A leucine on one strand of the target, a peptidase C39 domain-containing protein from Dysgonomonas, has much of the binder's tail gathered around it. The binder is a helical minibinder of 64 residues. All structures and binding effects described here come from computation, and none has been measured.

Target sequence: MKASHFYIVNLVSSFLSARNIVHNRNVLKVQYEFEPKKSSIVTIANLLKDYDLQSRTYLADFDTLQKERKNAFLHLRISDGRFVMLKNISTDGNVTFFDPVINKNIQISKPAFLKLWSNVVIYSNESVVKSSNKKCEKVRS

Starting binder: SYTLADLIMLAKNFGAEEEFAATAREVREAERNGVPPEEIRRMRRQFLRAIARYLGIEFVGDVD

Co-folded model of the target and the binder:
């Protein structure tokens, strides 16, 4: 069992912040607490739907991942599987990702990344037709 | 390539653990019974593709 299942809230909040999407972490936490499959992509996708983001999951090679130049979620073979957020891939193939379990950006080489990465990537993009999202709230000060 | 443990992990992390429990058992039994390694690799690839098909996951690039 993973040490913390609450890391999904940190992950989604960091993704929304990277997209400059206003959100309230306590609202995310409450929504997360009602999800039946806490540490799964289903939970991530459901949390993002309230912000008009649609998720698509791919099995991809590294070249495709490097060319997309987007923030994305990655599935890593750490412990029982861990979702992280891709931050950057350099031209030399060095990968930087946010690990929400330790709340830090980690940079590793391409060979090290390929040993960890399951080849699963999730892209979440705004819907074609925007709607009023009543769950999208300002960050409290 | 994917081990059986990797495939069980994928099924679980994508909310499909119950749907693939029997498949995982079948591959585990084949591994225990000494089925040739090339056959095991084929069974694992088929398992991965079944997971992807069930979840609507698309393959992009040179992923085997």

That leucine is the target's L59, and binder residues 57 to 63 run alongside it, pairing backbone to backbone with the target. The binder's first helix covers a second patch, formed by the target's I41, H75, R77 and F83. Each step alters the current lead, initially the starting binder, and is judged against it.

## Step 1: D62->H

In complex with the target, D62->H is predicted to be an affinity-enhancing change. This tail position keeps its backbone hydrogen bond to the target's D61, and the binder's V63 gains contact with the target's N119. Removing a negative charge beside a target aspartate plausibly eases repulsion. The variant becomes the current lead.

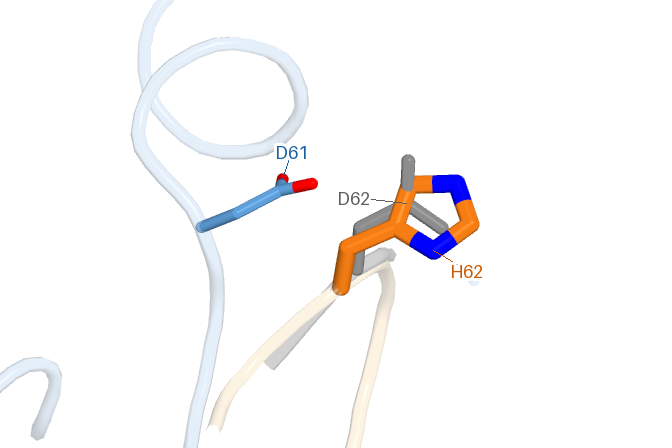
D62->H beside the target's D61, with the old side chain gray, the new one orange and target residues blue. These views use one predicted model apiece and draw its polar contacts as dashes; the description keeps to bonds found in a majority of the models.

## Step 2: N13->D/E58->T

The computed effect of N13->D/E58->T is strongly unfavorable, and no reliable complex emerges. In the lead, N13 on the first helix rests against the target's H75 and F83 and hydrogen-bonds to its D80 backbone. An aspartate side chain cannot donate such a bond and brings charge to an aromatic patch. E58 in the tail changes too, so the blame cannot be assigned.

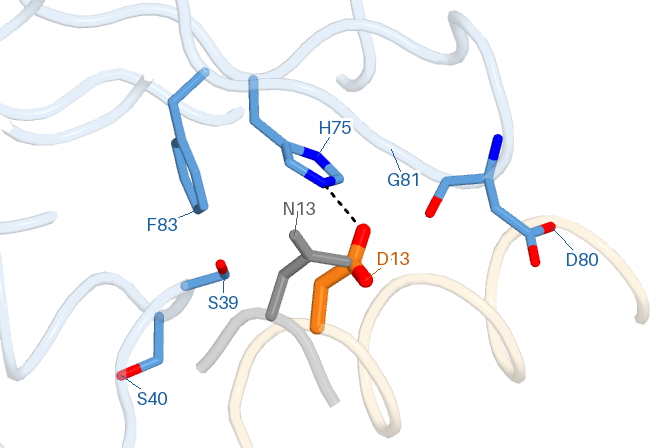
N13->D with the target's S39, S40, H75, D80, G81 and F83.

## Step 3: G15->S/E58->S

The G15->S/E58->S variant shows reduced predicted binding. Just past the first helix, S15 trades glycine's backbone hydrogen bond to the target's K37 for contact with that lysine and a hydrogen bond to the target's S40. The binder's S58 keeps the backbone pairing and still touches the target's Y58. The contacts give no clear cause, though the loop may need glycine's flexibility.

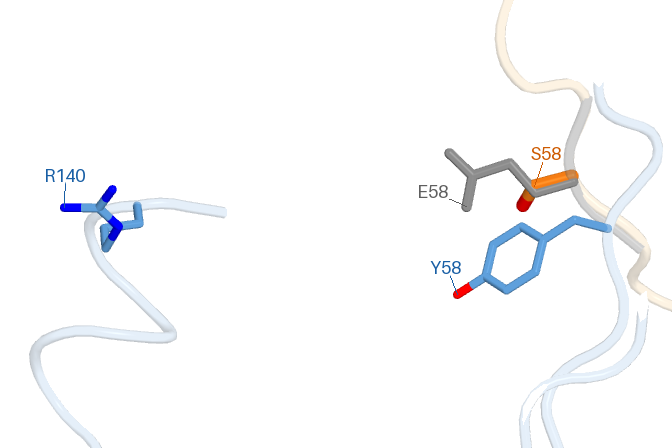
E58->S with the target's Y58 and R140.

## Step 4: Y2->K/E19->Q

Swap in Y2->K/E19->Q and the design is expected to bind more strongly. Near the binder's N-terminus, K2 keeps the hydrogen bond to the target's S118 backbone and adds one to its N119, despite approaching the like-charged R77. On the second helix, Q19 gives up a faint contact with the target's K37. The binder's F14 also gains contact with the target's H75 and F83. Neither change can be credited alone, and both carry forward.

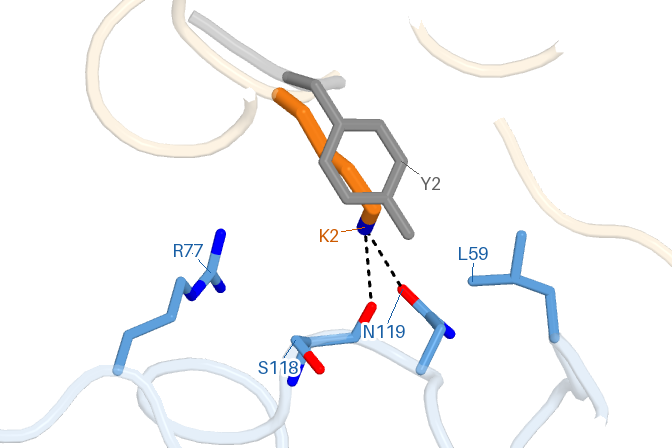
Y2->K with the target's L59, R77, S118 and N119.

## Step 5: K2->Y/D6->Y

K2->Y/D6->Y is modelled as a severely affinity-reducing change, with no dependable binding arrangement. In the lead, the binder's K2 bonds to the target's S118 and N119, and D6 on the first helix forms a salt bridge with the target's R77. Tyrosine cannot replace that charge pairing, and two bulky rings may crowd this corner.

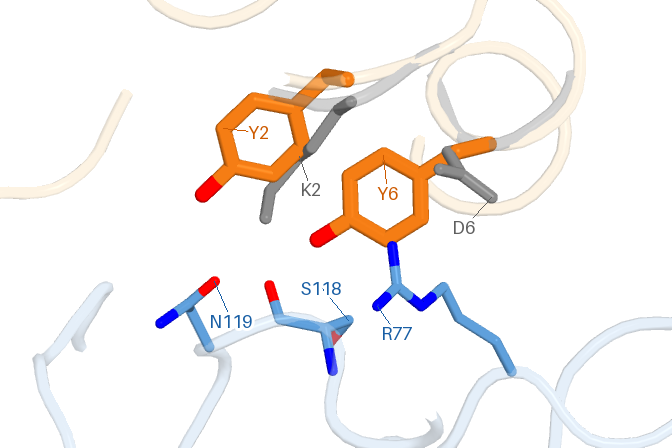
K2->Y/D6->Y overlaid on the lead's pose, with the target's R77, S118 and N119.

## Step 6: I8->T/H62->E

For I8->T/H62->E, the prediction is very unfavorable. The binder's E62 keeps the backbone bond to the target's D61 but restores a negative charge beside it, and the binder's K2 loses its hydrogen bonds to the target. Position 8 makes no lasting target contact either way, although threonine could destabilize the first helix. Either change might be responsible.

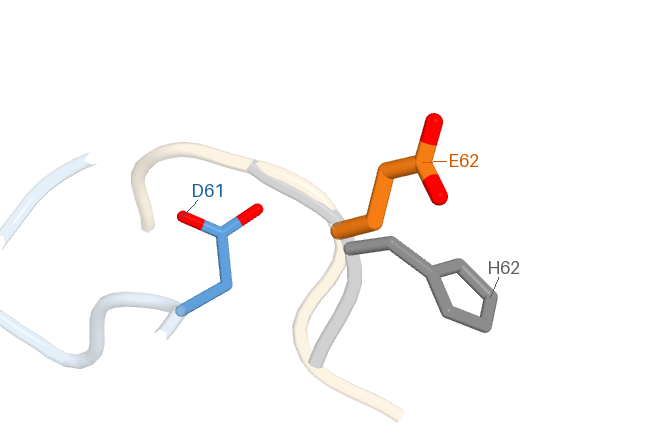
H62->E beside the target's D61.

## Step 7: E58->M

The E58->M variant shows greatly reduced binding in the model. Methionine retains the contacts with the target's Y58 and L59 and adds a backbone bond to its T57. At the other patch, the binder's F14 leaves the target's H75 and F83, while L10 reaches that histidine. These shifts do not readily explain so large a loss, but the change stands alone, so glutamate is clearly preferred to methionine here.

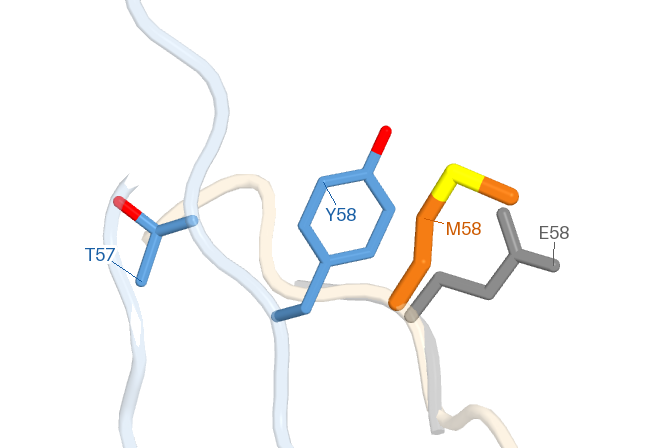
E58->M with the target's T57 and Y58.

## Step 8: K2->Y

Put in K2->Y alone and the result is a weaker predicted binder. Tyrosine keeps the hydrogen bond to the target's S118 backbone and removes the like-charge encounter with its R77, but loses the bond to its N119. In this setting, that bond may outweigh the repulsion. The milder loss also suggests that D6->Y added to the damage in step 5.

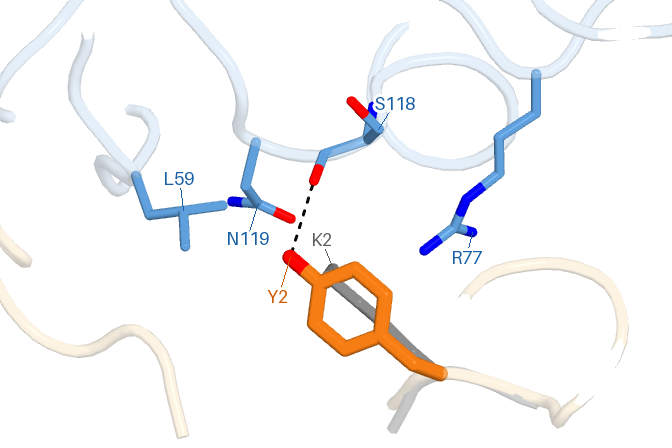
K2->Y with the target's L59, R77, S118 and N119.

## Step 9: K2->Y/N13->H

K2->Y/N13->H is computed to reduce affinity sharply, and the model cannot place the binder with confidence. K2->Y alone costs less, which points to the histidine. Its ring probably fits poorly where the binder's small N13 amide lies against the target's H75 and F83.

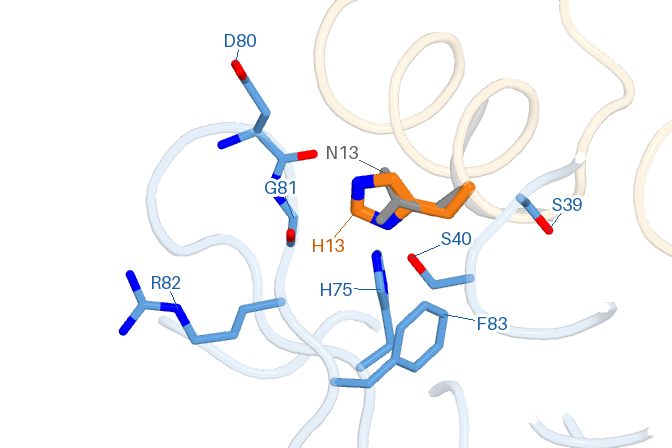
N13->H overlaid on the lead's pose, with target residues including H75, D80 and F83.

## Step 10: K2->Y/F14->L

The predicted effect of K2->Y/F14->L is favorable. At the end of the first helix, F14 lay firmly against the target's I41, T57, H75, F83 and V120, whereas L14 only brushes its S40, I41, V42, T57 and V120. The binder's N13 gains a hydrogen bond to the target's H75, and Y2 now bonds to both S118 and N119 of the target.

Leucine is the only difference from step 8, so it earns the credit. The smaller side chain may let its neighbors settle into better positions. This variant becomes the current lead.

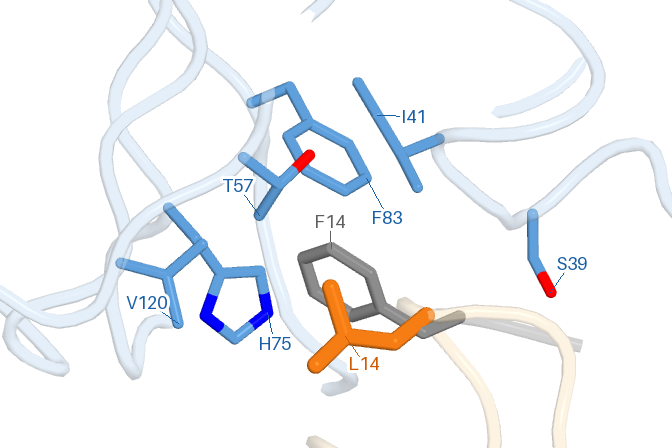
F14->L with the target's S39, I41, T57, H75, F83 and V120.

## Step 11: M9->D/N13->V

The M9->D/N13->V variant shows far poorer predicted binding, with no credible complex. In the lead, M9 on the first helix lies across the target's H75, R77, D80 and G81, and N13 hydrogen-bonds to the target's H75 and S39 backbone. Aspartate removes a long nonpolar side chain and puts negative charge near the target's D80, while valine has no polar group to offer. Both could contribute.

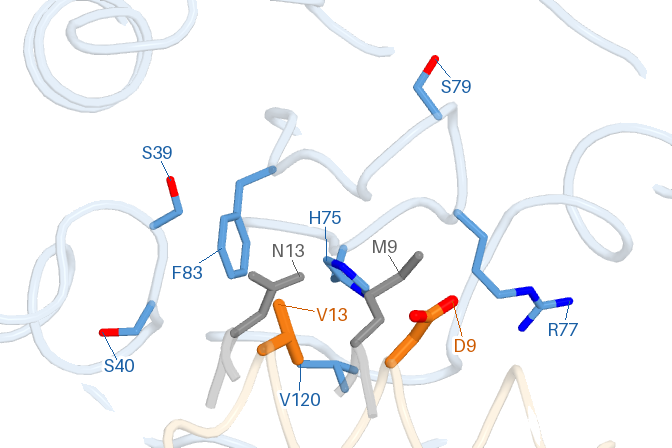
M9->D/N13->V with target residues including S39, H75, R77 and F83.

## Step 12: I57->V/V60->Q

With I57->V/V60->Q, the design is expected to bind much more weakly. Of the target's T57, Y58 and L59, the shorter V57 reaches only Y58. The binder's Q60 loses contact with the target's Y58 and T64, along with the backbone bond to its D61. Elsewhere, the binder's L48 leaves the target's L59, and the N13 bond to the target's H75 disappears. New contacts from the binder's L10 and L55 apparently cannot make up for a loosened tail.

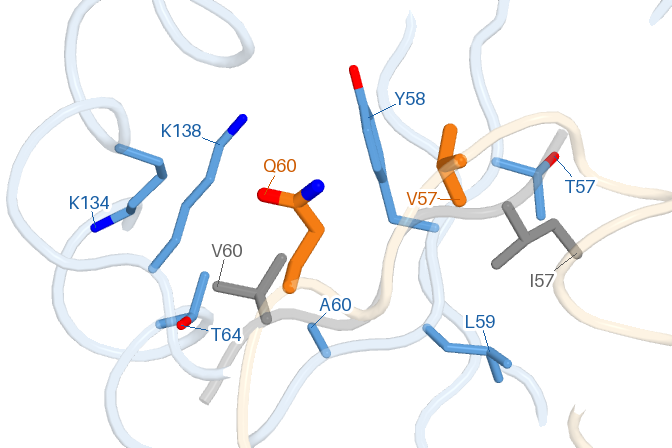
I57->V/V60->Q, with the old binder overlaid on the new pose and target residues including T57, Y58, L59 and T64.

## Step 13: D6->I/M9->A

In the modelled complex, D6->I/M9->A is an affinity-reducing change. The binder's I6 loses the salt bridge to the target's R77, and A9 touches only the target's D80, leaving H75, R77 and G81 behind. The binder's Y2 also lets go. The first helix seems to lose part of its grip, though the two changes cannot be separated.

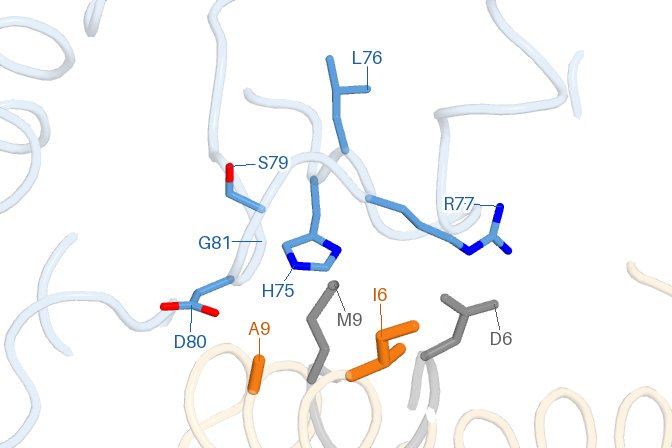
D6->I/M9->A with target residues including H75, R77, D80 and G81.

## Step 14: G15->P/I57->R

G15->P/I57->R is predicted to be highly unfavorable, and no trustworthy pose is found. Proline restricts the loop where the binder's G15 makes its backbone bond to the target's K37. Arginine puts a long, charged side chain where the binder's I57 nestles against the target's T57, Y58 and L59. Either could disrupt the fit.

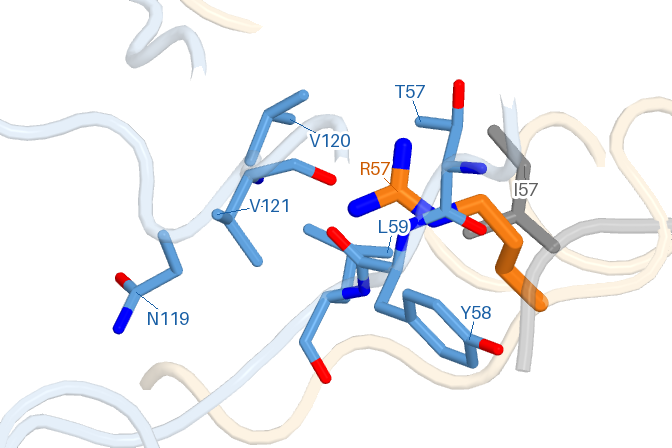
I57->R overlaid on the lead's pose, with target residues including T57, Y58, L59 and V120.

## Step 15: Y2->A

The Y2->A variant shows essentially unchanged predicted binding. Alanine gives up the bonds to the target's S118 and N119 and merely grazes its R77, while the binder's L10 gains contact with the target's V120. With L14 present, the position 2 bonds appear dispensable, which cautions against reading too much into them in step 8. The lead keeps Y2.

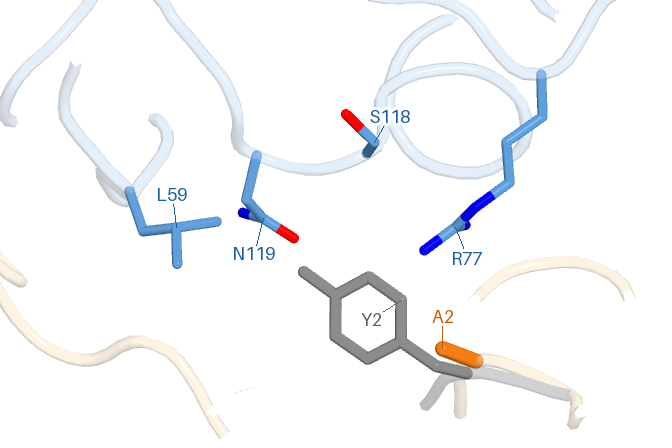
Y2->A with the target's L59, R77, S118 and N119.

## Step 16: N13->Q

Introduce N13->Q and the design ends up a far weaker binder in the prediction. Glutamine preserves the hydrogen bonds to the target's S39, I41 and H75 and adds one to its G81 backbone, although it no longer lies snugly against H75. The contacts hardly account for the drop. One extra methylene may strain a site suited to asparagine's length.

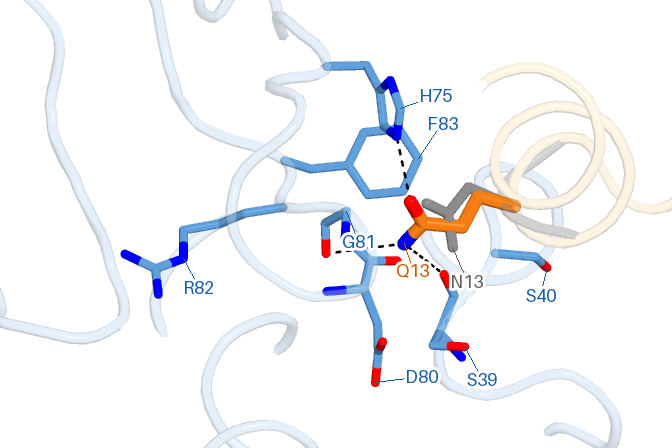
N13->Q with target residues including S39, H75, G81 and F83.

## Step 17: L14->F/D64->Q

L14->F/D64->Q is computed to be a strongly affinity-reducing change. The binder's F14 regains its broad contact with the target's I41, T57, H75, F83 and V120, and N13 loses its hydrogen bond to the target's H75. This mirrors step 10 and fits the idea of crowding. The binder's last residue has no stable target contact as aspartate or glutamine, but its change may still contribute.

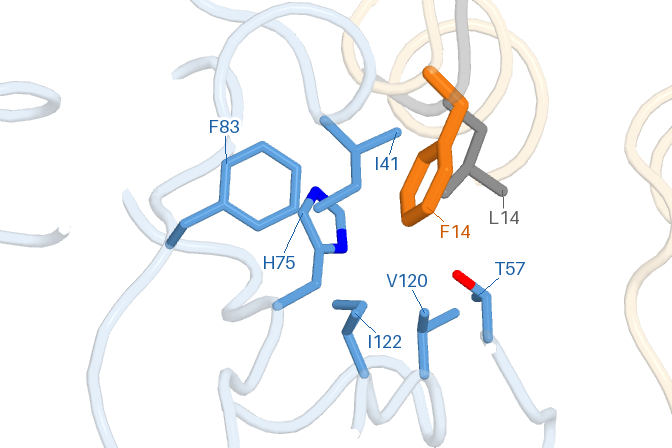
L14->F with the target's I41, T57, H75, F83, V120 and I122.

## Step 18: N13->Q/V60->K

The modelled effect of N13->Q/V60->K is markedly unfavorable. The binder's K60 keeps valine's contacts and also touches the target's A60. Q13 lies against the target's H75 this time, so losing that contact is unlikely to explain glutamine's cost. Since N13->Q alone causes a large drop, this step says little about lysine.

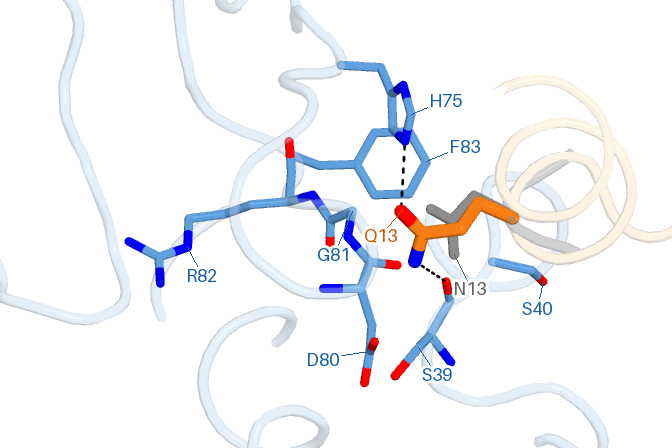
N13->Q with target residues including S39, H75, G81 and F83.

The best design overall is the one from step 10, which is predicted to bind far better than the starting binder through a confidently modelled interface. It carries F14->L/E19->Q/D62->H, with position 2 back at tyrosine.

Final binder: SYTLADLIMLAKNLGAEEQFAATAREVREAERNGVPPEEIRRMRRQFLRAIARYLGIEFVGHVD

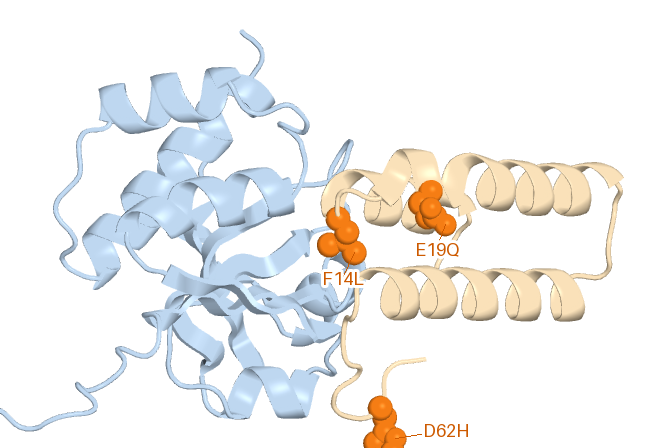
The final complex, with the target pale blue, the binder pale orange and side chains that differ from the start as orange spheres.

The predictions favor a close fit at two patches. On the binder's first helix, position 13 wants asparagine, a short, neutral amide that hydrogen-bonds beside the target's H75 and F83. Even glutamine fares badly. Position 14 prefers leucine to phenylalanine, despite making lighter contact. Evidence from paired changes supports keeping an acid at position 6 for the target's R77, a long nonpolar side chain at 9 and glycine at 15. Position 2 tolerates alanine once L14 is in place.

In the binder's tail, the predictions favor intact backbone pairing with the target's L59 and D61, glutamate at 58 and, again from paired changes, the branched nonpolar I57 and V60. Histidine suits position 62, where an acid near the target's D61 is best avoided. Avoid, too, adding bulk at 13 or 14 merely to gain contacts, since a fuller-looking interface there comes with weaker predicted binding.